Student: What chemical problem does this site on TsaB, the tRNA threonylcarbamoyladenosine biosynthesis protein, pose?

Tutor: Its largely helical surface mixes nonpolar side chains and exposed glycines with charged groups. A binder has to cover the greasy parts without leaving polar groups stranded. All structures and outcomes here are model predictions, untested by experiment.

Student: These are the sequences.

Target: MSTLLALDTATEACSVALLHDGKVTSHYEVIPRLHAQKLLPMIQQLLADAGTTLQAVDAIAFGRGPGAFTGVRIAIGVVQGLAFALERPVLPVSNLAVLAQRALREHGATQVAAAIDARMDEVYWGCYRETAGEMRLVGAEAVLPPESAALPADADGEWFGAGTGWGYGERIAVSLSGQDAGMLPHAEDLLTLARFAWERGEAIVADEAQPVYLRDKVATPKAR

Starting binder: NKIDEQLEKAQEQLKEAIESMTIAQEIIDAVEEKLEKEEKDSKKYKKKKETLKFLKELFFILEDTKPKLIAYIVKLEEKKEEEEKKQ

A model of the two together, with the target as the first chain:
């Protein structure tokens, strides 16, 4: 049986989850500006509660974005540090996918339009459909104006809106069966996605861990 | 009461900050040991060095937070002592 550690700090939530001996445990806190202070103690407490140690962990999963820049950097830096120290592979997971997976778990939503407020009148956007308990991306993740957000062309059935991007309201002209604009990524759902990726052999070396920001900014100050 | 709750919360935050610094230092030490074994200027060496720089910056943030929490706890303890003298 594999032991997987998951962590996420891409939003105001700080959460950790562990799969160990077939049992899932997690801790989740909404702690703006406290991620640096709380993440590592939360991991230590999680392992203690499970009666295990970091040495038992086979792979470390993390939210690779999109999300808040500083929070995504904290997740990646901690994951790389742990993975280098332990000589373990990592499992990057989209934070949009985590929202979709959480909506499946909490609302039974099998089709989810995940949206994270990207600031500056934009949303991080991704549409997901359930397959055998795993929320899978339909099309591509994007950063776009709320007015440009759309469901897939073959969008039959009911769609649920998950995440803070839904705070843009009617500017997202999409028909939903329900929504939760307060939903944040949770490491328990990250862990579910990571387990599927682990079983497919999709873990990568820690050196290759990188954030996905999606915002394509080409304008930089002129070099001399 | 309210002061007692604030004090307990502040003391827990201080414990968490100290614990986080301890764990971060352990990770830093372990990464430094691995870094010494890497071929200098390799891609792996440079990546570990970047990660190490970040971990040290994280440690520095925690180190700055610690005295602020201590000062706050001292103020709460003084306030609690004053309230108890009124009883």
């Amino acid at each position: 049986m594999s032991t997987l550690l998951a962590l996420d700090t891409a939003t105001e939530a700080c959460s950790v989850a562990l799969l160990h001996d077939g049992k899932v445990t997690s801790h989740y806190e909404v702690i703006p500006r406290l991620h640096a202070q709380k993440l590592l103690p939360m991991i230590q407490q999680l392992l203690a509660d499970a009666g295990t140690t970091l040495q038992a962990v086979d792979a470390i999963a993390f939210g690779r974005g999109p999300g808040a820049f500083t929070g995504v950097r904290i997740a990646i830096g901690v994951v790389q540090g742990l993975a280098f120290a332990l000589e373990r592979p990592v499992l990057p997971v989209s934070n949009l996918a985590v929202l979709a997976q959480r909506a499946l778990r909490e609302h039974g939503a099998t089709q989810v339009a995940a949206a994270i407020d990207a600031r500056m009148d934009e949303v991080y956007w991704g549409c997901y459909r359930e397959t055998a308990g795993e929320m899978r991306l339909v099309g591509a993740e994007a950063v776009l104006p709320p007015e440009s957000a759309a469901l897939p062309a073959d969008a039959d059935g009911e769609w649920f809106g998950a995440g803070t991007g839904w705070g843009y309201g009617e500017r997202i002209a999409v028909s939903l069966s329900g929504q939760d604009a307060g939903m944040l990524p949770h490491a328990e759902d990250l862990l579910t996605l990571a387990r599927f990726a682990w079983e497919r052999g999709e873990a990568i070396v820690a050196d290759e861990a990188q954030p996905v920001y999606l915002r394509d900014k080409v304008a930089t100050p002129k070099a001399r | 009461n309210k002061i007692d709750e604030q004090l307990e919360k502040a003391q827990e935050q201080l414990k968490e900050a100290i614990e986080s610094m301890t764990i971060a230092q352990e990770i830093i030490d372990a990464v430094e040991e691995k870094l010494e074994k890497e071929e200098k200027d390799s891609k792996k060496y440079k990546k570990k060095k970047e990660t190490l720089k970040f971990l040290k910056e994280l440690f520095f943030i925690l180190e700055d937070t610690k005295p602020k929490l201590i000062a706050y706890i001292v103020k709460l303890e003084e306030k609690k002592e004053e309230e108890e003298k009124k009883q």

Each trial mutates the parent, the best design so far. What do S20M and K34H, in the binder's first helix, do?

Tutor: The modelled interaction gets much weaker. In the parent, S20 hydrogen-bonds to the backbone of target A36, and K34 forms a salt bridge with target E87. Methionine cannot make that bond, and histidine is mostly uncharged. Either loss could matter, but the mutant has no reliable pose to inspect.

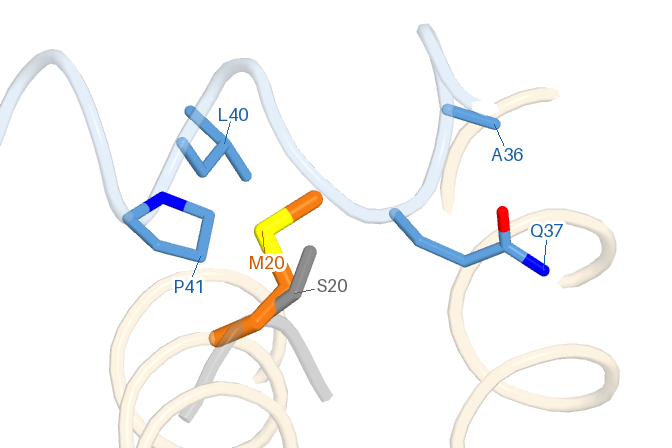
S20M near target A36, Q37, L40 and P41, with the old side chain gray, the new one orange and target residues blue. Only one of the repeated predictions is pictured each time, with dashes for its possible hydrogen bonds; the text follows the consensus of the predictions, so the two can differ.

Student: And K47Y with K48G, in the second helix?

Tutor: They are predicted to be tolerated, with no real change, so the parent stays. Y47 keeps the lysine's contacts with target F84 and D207 and adds Q80 and A206, while G48 nearly lets go of F84. Gains and losses may cancel.

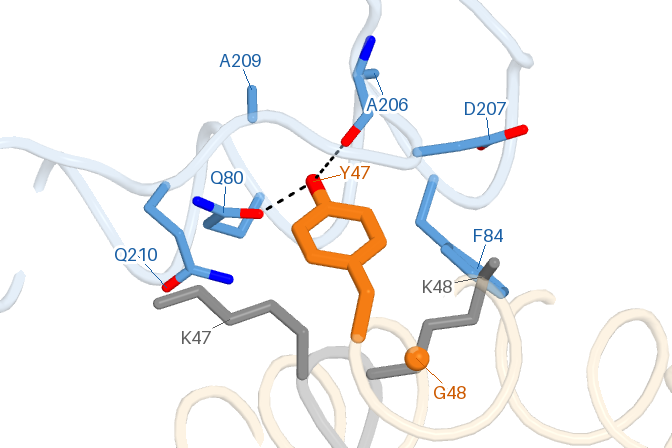
K47Y and K48G beside target Q80, F84, A206 and D207.

Student: What about Q13E and E16D, in the first helix?

Tutor: The calculation strongly favors them, and this becomes the parent. E13 retains a backbone hydrogen bond with target Q37 and newly touches target L34. D16 preserves the salt bridge to target K38 on a shorter arm. Extra negative charge near that lysine and a less floppy bridge could both help, but neither mutation is isolated.

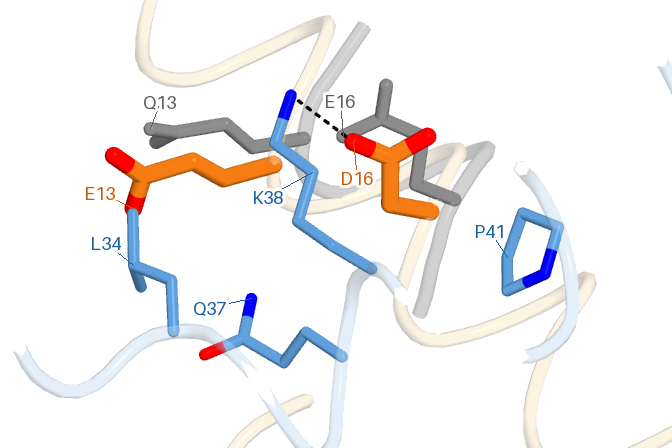
Q13E and E16D with target L34, Q37, K38 and P41.

Student: How do V31L, K44H and L69F fare?

Tutor: They are computed to be unfavorable and are dropped. Binder position 31 moves from target G81 to F84, and binder A30 loses target A85. H44 gains a hydrogen bond to target D207, while position 69 still only grazes target Q37. Perhaps valine fits better over the glycine.

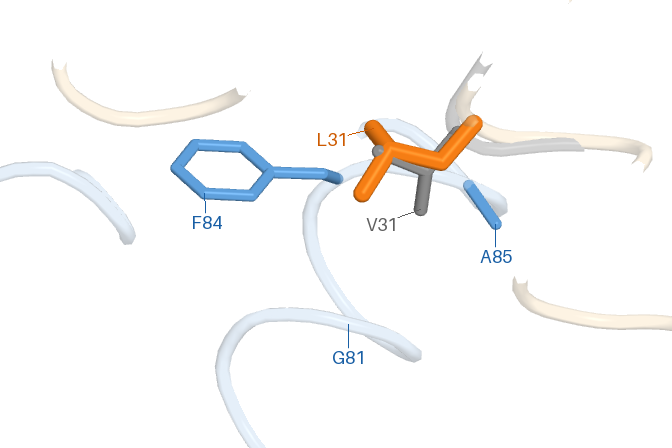
V31L near target G81, F84 and A85.

Student: What happens with E13R, D16S and L69N?

Tutor: This design is much less likely to bind, by the model. R13 scarcely reaches target L34 and Q37, S16 loses the bridge to target K38, and N69 has no lasting contact. Binder S20 also switches its hydrogen bond from target A36 to Q37. Replacing two acids and adding a positive charge probably suits K38 poorly.

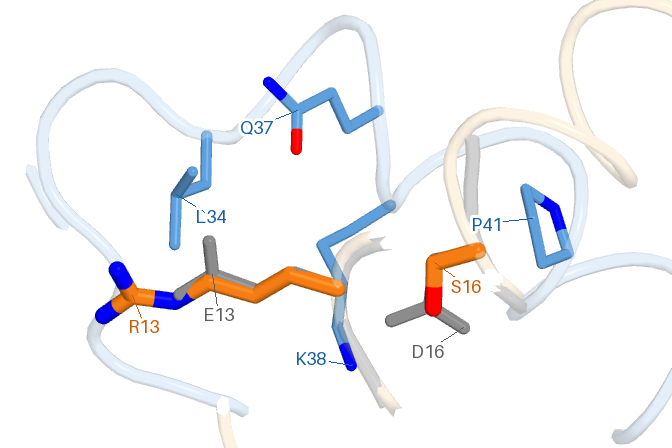
E13R and D16S with target L34, Q37, K38 and P41.

Student: And K47Y paired with F54W, both in the second helix?

Tutor: The pair is predicted to be very damaging. Y47 touches target D207 as the lysine does. F54 lies against target R73, I74 and G77, but W54 keeps only R73, and binder I27 loses target L40. The larger ring may fit less well, though the tyrosine could contribute.

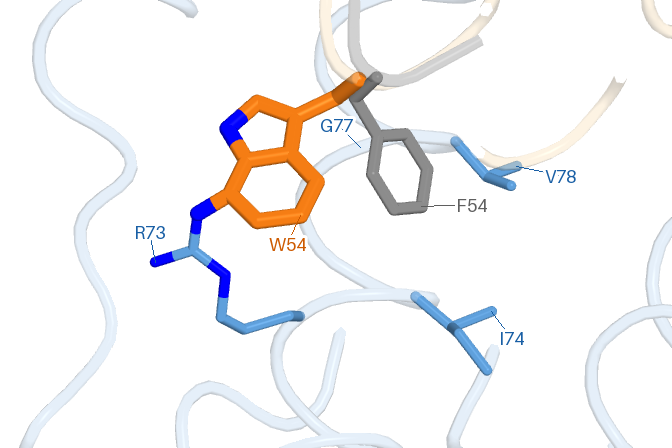
F54W beside target R73, I74, G77 and V78.

Student: What do A24R and K47N do?

Tutor: The calculation strongly disfavors them. R24 reaches target L40, which alanine only brushes, and N47 adds a hydrogen bond to the backbone of target D207. However, binder S20 loses its bond to target A36, and binder D16 and E19 lose packing on target K38 and P41. The long arginine may displace the first helix.

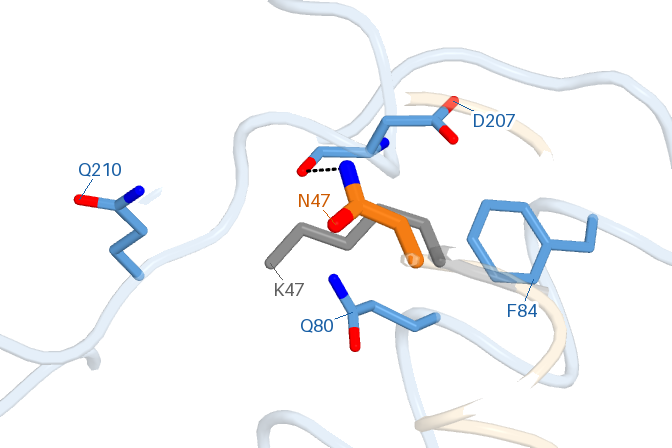
K47N near target Q80, F84, D207 and Q210.

Student: How about D16L with A30S?

Tutor: The modelled interaction weakens sharply. L16 touches target K38 and P41 but cannot form a salt bridge. S30 still meets target A85, now bringing a hydroxyl to a nonpolar contact. Both plausibly cost something, and the parent stands.

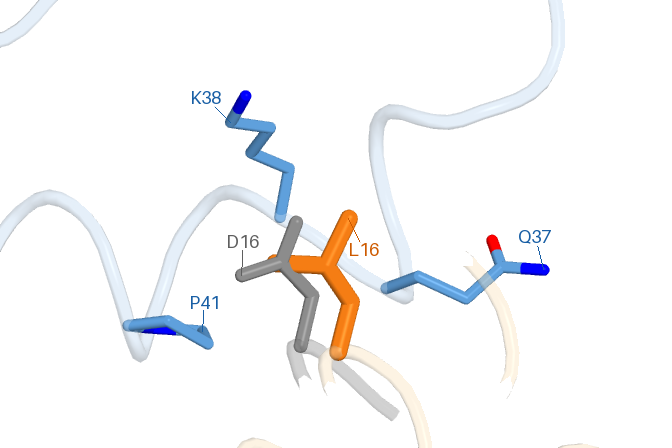
D16L with target Q37, K38 and P41.

Student: What about S20T, K44R and F54Y?

Tutor: Together they are computed to be highly unfavorable. T20 bonds to the backbone of target Q37 instead of A36, and Y54 loses target I74. R44 gains a salt bridge with target D207, where lysine hardly reaches. An added methyl or hydroxyl may upset a close fit, but the three effects cannot be separated.

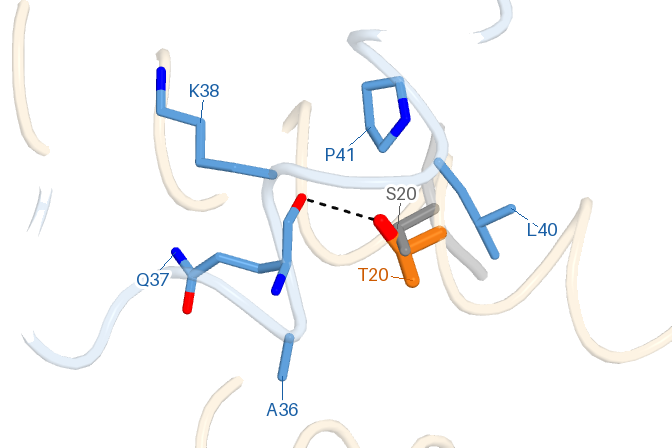
S20T among target A36, Q37, K38, L40 and P41.

Student: And Q6E with F54W?

Tutor: Binding becomes less likely, by the model. Binder position 6 has no steady contact before or after, and here W54 keeps target R73, I74 and G77. The contacts don't explain the decline, although both designs containing this tryptophan fall behind the parent.

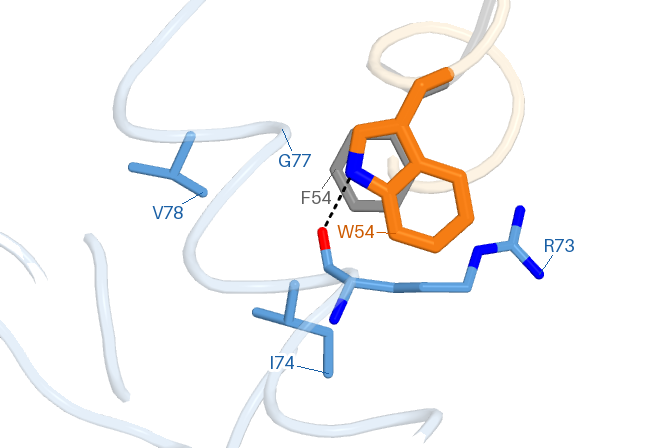
F54W against target R73, I74, G77 and V78.

Student: What comes of S20V and K48I?

Tutor: They are predicted to be severely damaging. I48 still rests on target F84. V20 touches target L40, P41 and Q44 but has no hydroxyl for A36, and binder D16 loses its bridge to target K38. Methionine, threonine and valine are all bulkier than serine, suggesting that size matters alongside hydrogen bonding, though each comes with other mutations.

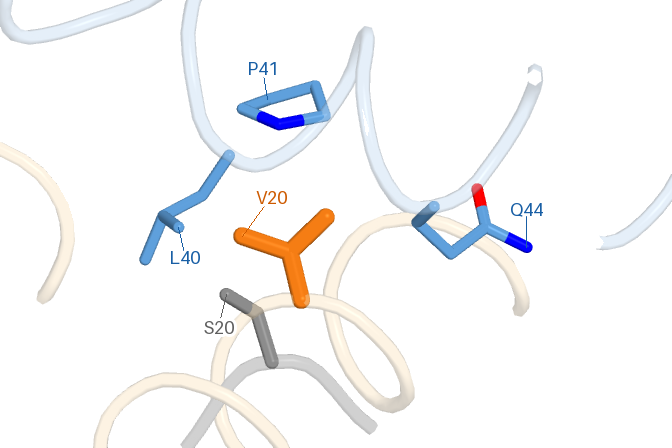
S20V near target L40, P41 and Q44, with the old binder laid onto the new pose.

Student: How do I23F, V31H and K34W, along the first helix, turn out?

Tutor: The modelled interaction gets far weaker. F23 keeps target L40 and trades Q44 for L54 and L82. H31 adds target F84 to its G81 contact, and W34 leaves target E87 for F84. The bridges to target E87 and K38 both vanish, despite a new one from binder K48 to target D207. Three rings may be too bulky for this face.

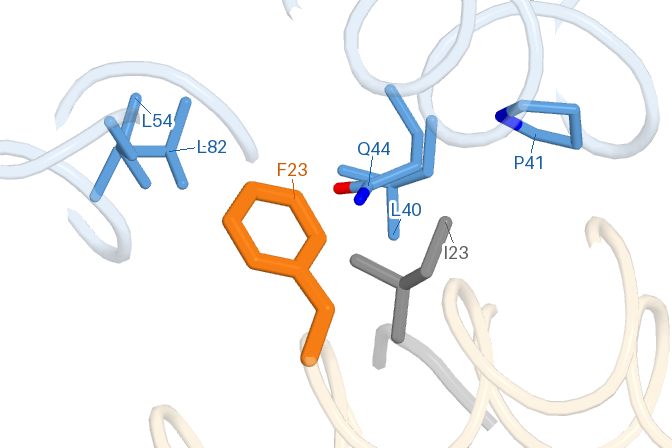
I23F with target L40, P41, Q44, L54 and L82.

Student: And K47Y with T51V?

Tutor: These are heavily disfavored by the calculation. Y47 still touches target D207. V51 is shaped like threonine, but loses the hydrogen bond to target Q80 and the contact with target F84. Since K47Y is tolerated earlier, the missing hydroxyl is the likelier cause, though that trial has a different parent and partner mutation.

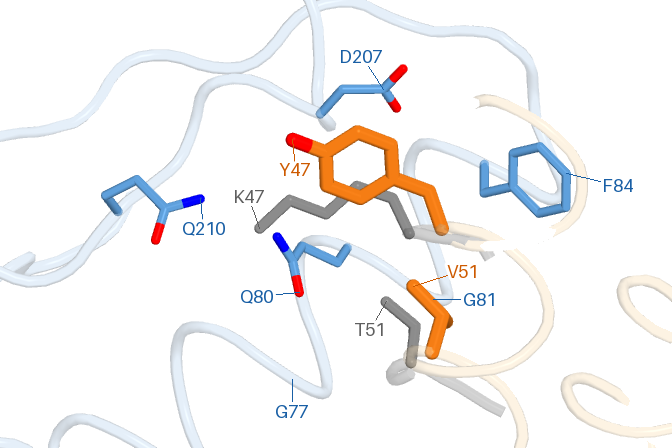
K47Y and T51V near target Q80, F84 and D207.

Student: What about A30E and K47L?

Tutor: The result is far less likely to bind, by the model. E30 stays on target A85 and L47 on target D207, but binder K34 loses its bridge to target E87. Adding an acid near E87 and removing a positive charge near D207 may both hurt.

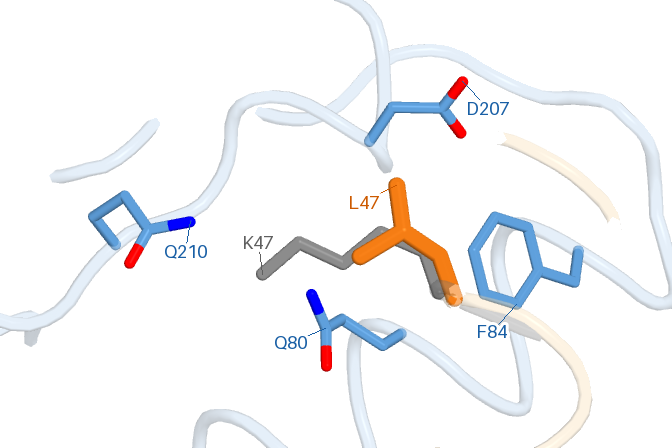
K47L beside target Q80, F84, D207 and Q210.

Student: What do A17T, E19L and K44R do?

Tutor: They are predicted to be advantageous, and all three are kept. T17, like alanine, only skims target Q37. L19 offers target P41 a nonpolar partner in place of an acid and extends to target Q44. R44 bridges to target D207, and binder L62 gains target A36. The new packing and charge pair plausibly help, but K44R also appears in a disfavored design, so it earns no separate credit.

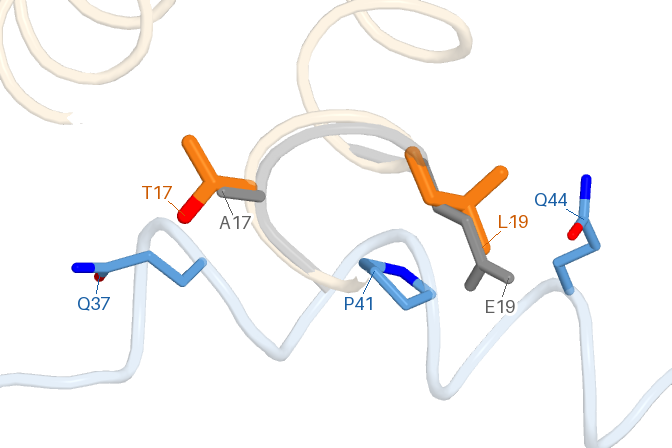
A17T and E19L with target Q37, P41 and Q44.

Student: Which design is best overall?

Tutor: This last one, carrying Q13E, E16D, A17T, E19L and K44R. Its modelled interaction is much stronger than the starting binder's, and its interface is predicted with confidence.

Final binder: NKIDEQLEKAQEELKDTILSMTIAQEIIDAVEEKLEKEEKDSKRYKKKKETLKFLKELFFILEDTKPKLIAYIVKLEEKKEEEEKKQ

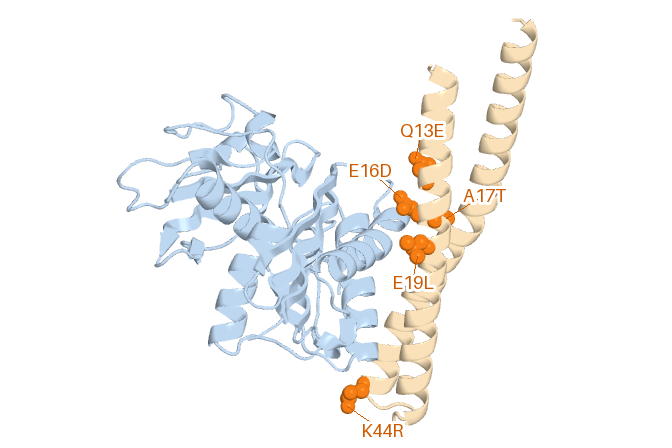
The final complex, with the target pale blue, the binder pale orange and side chains that differ from the start as orange spheres.

Student: So what does this target want from a binder?

Tutor: The predictions favor a nonpolar core of moderate bulk: binder L19, I23, I27, A30 and V31 along target P41, L40, L82, A85 and G81, binder F54 over target I74 and G77, and binder L58 and L62 at target A36. Small hydroxyl side chains, binder S20 and T51, bond to the backbone of target A36 and to target Q80. Around the edge, the favored design has acids at 13 and 16 near target K38, lysine at 34 for target E87, and arginine at 44 for target D207.

Although mutations are never tried singly, the predictions argue against enlarging binder positions 20, 23, 24, 31 or 54, making 30 polar, removing the hydroxyl at 51, or giving up the charges at 16 and 34.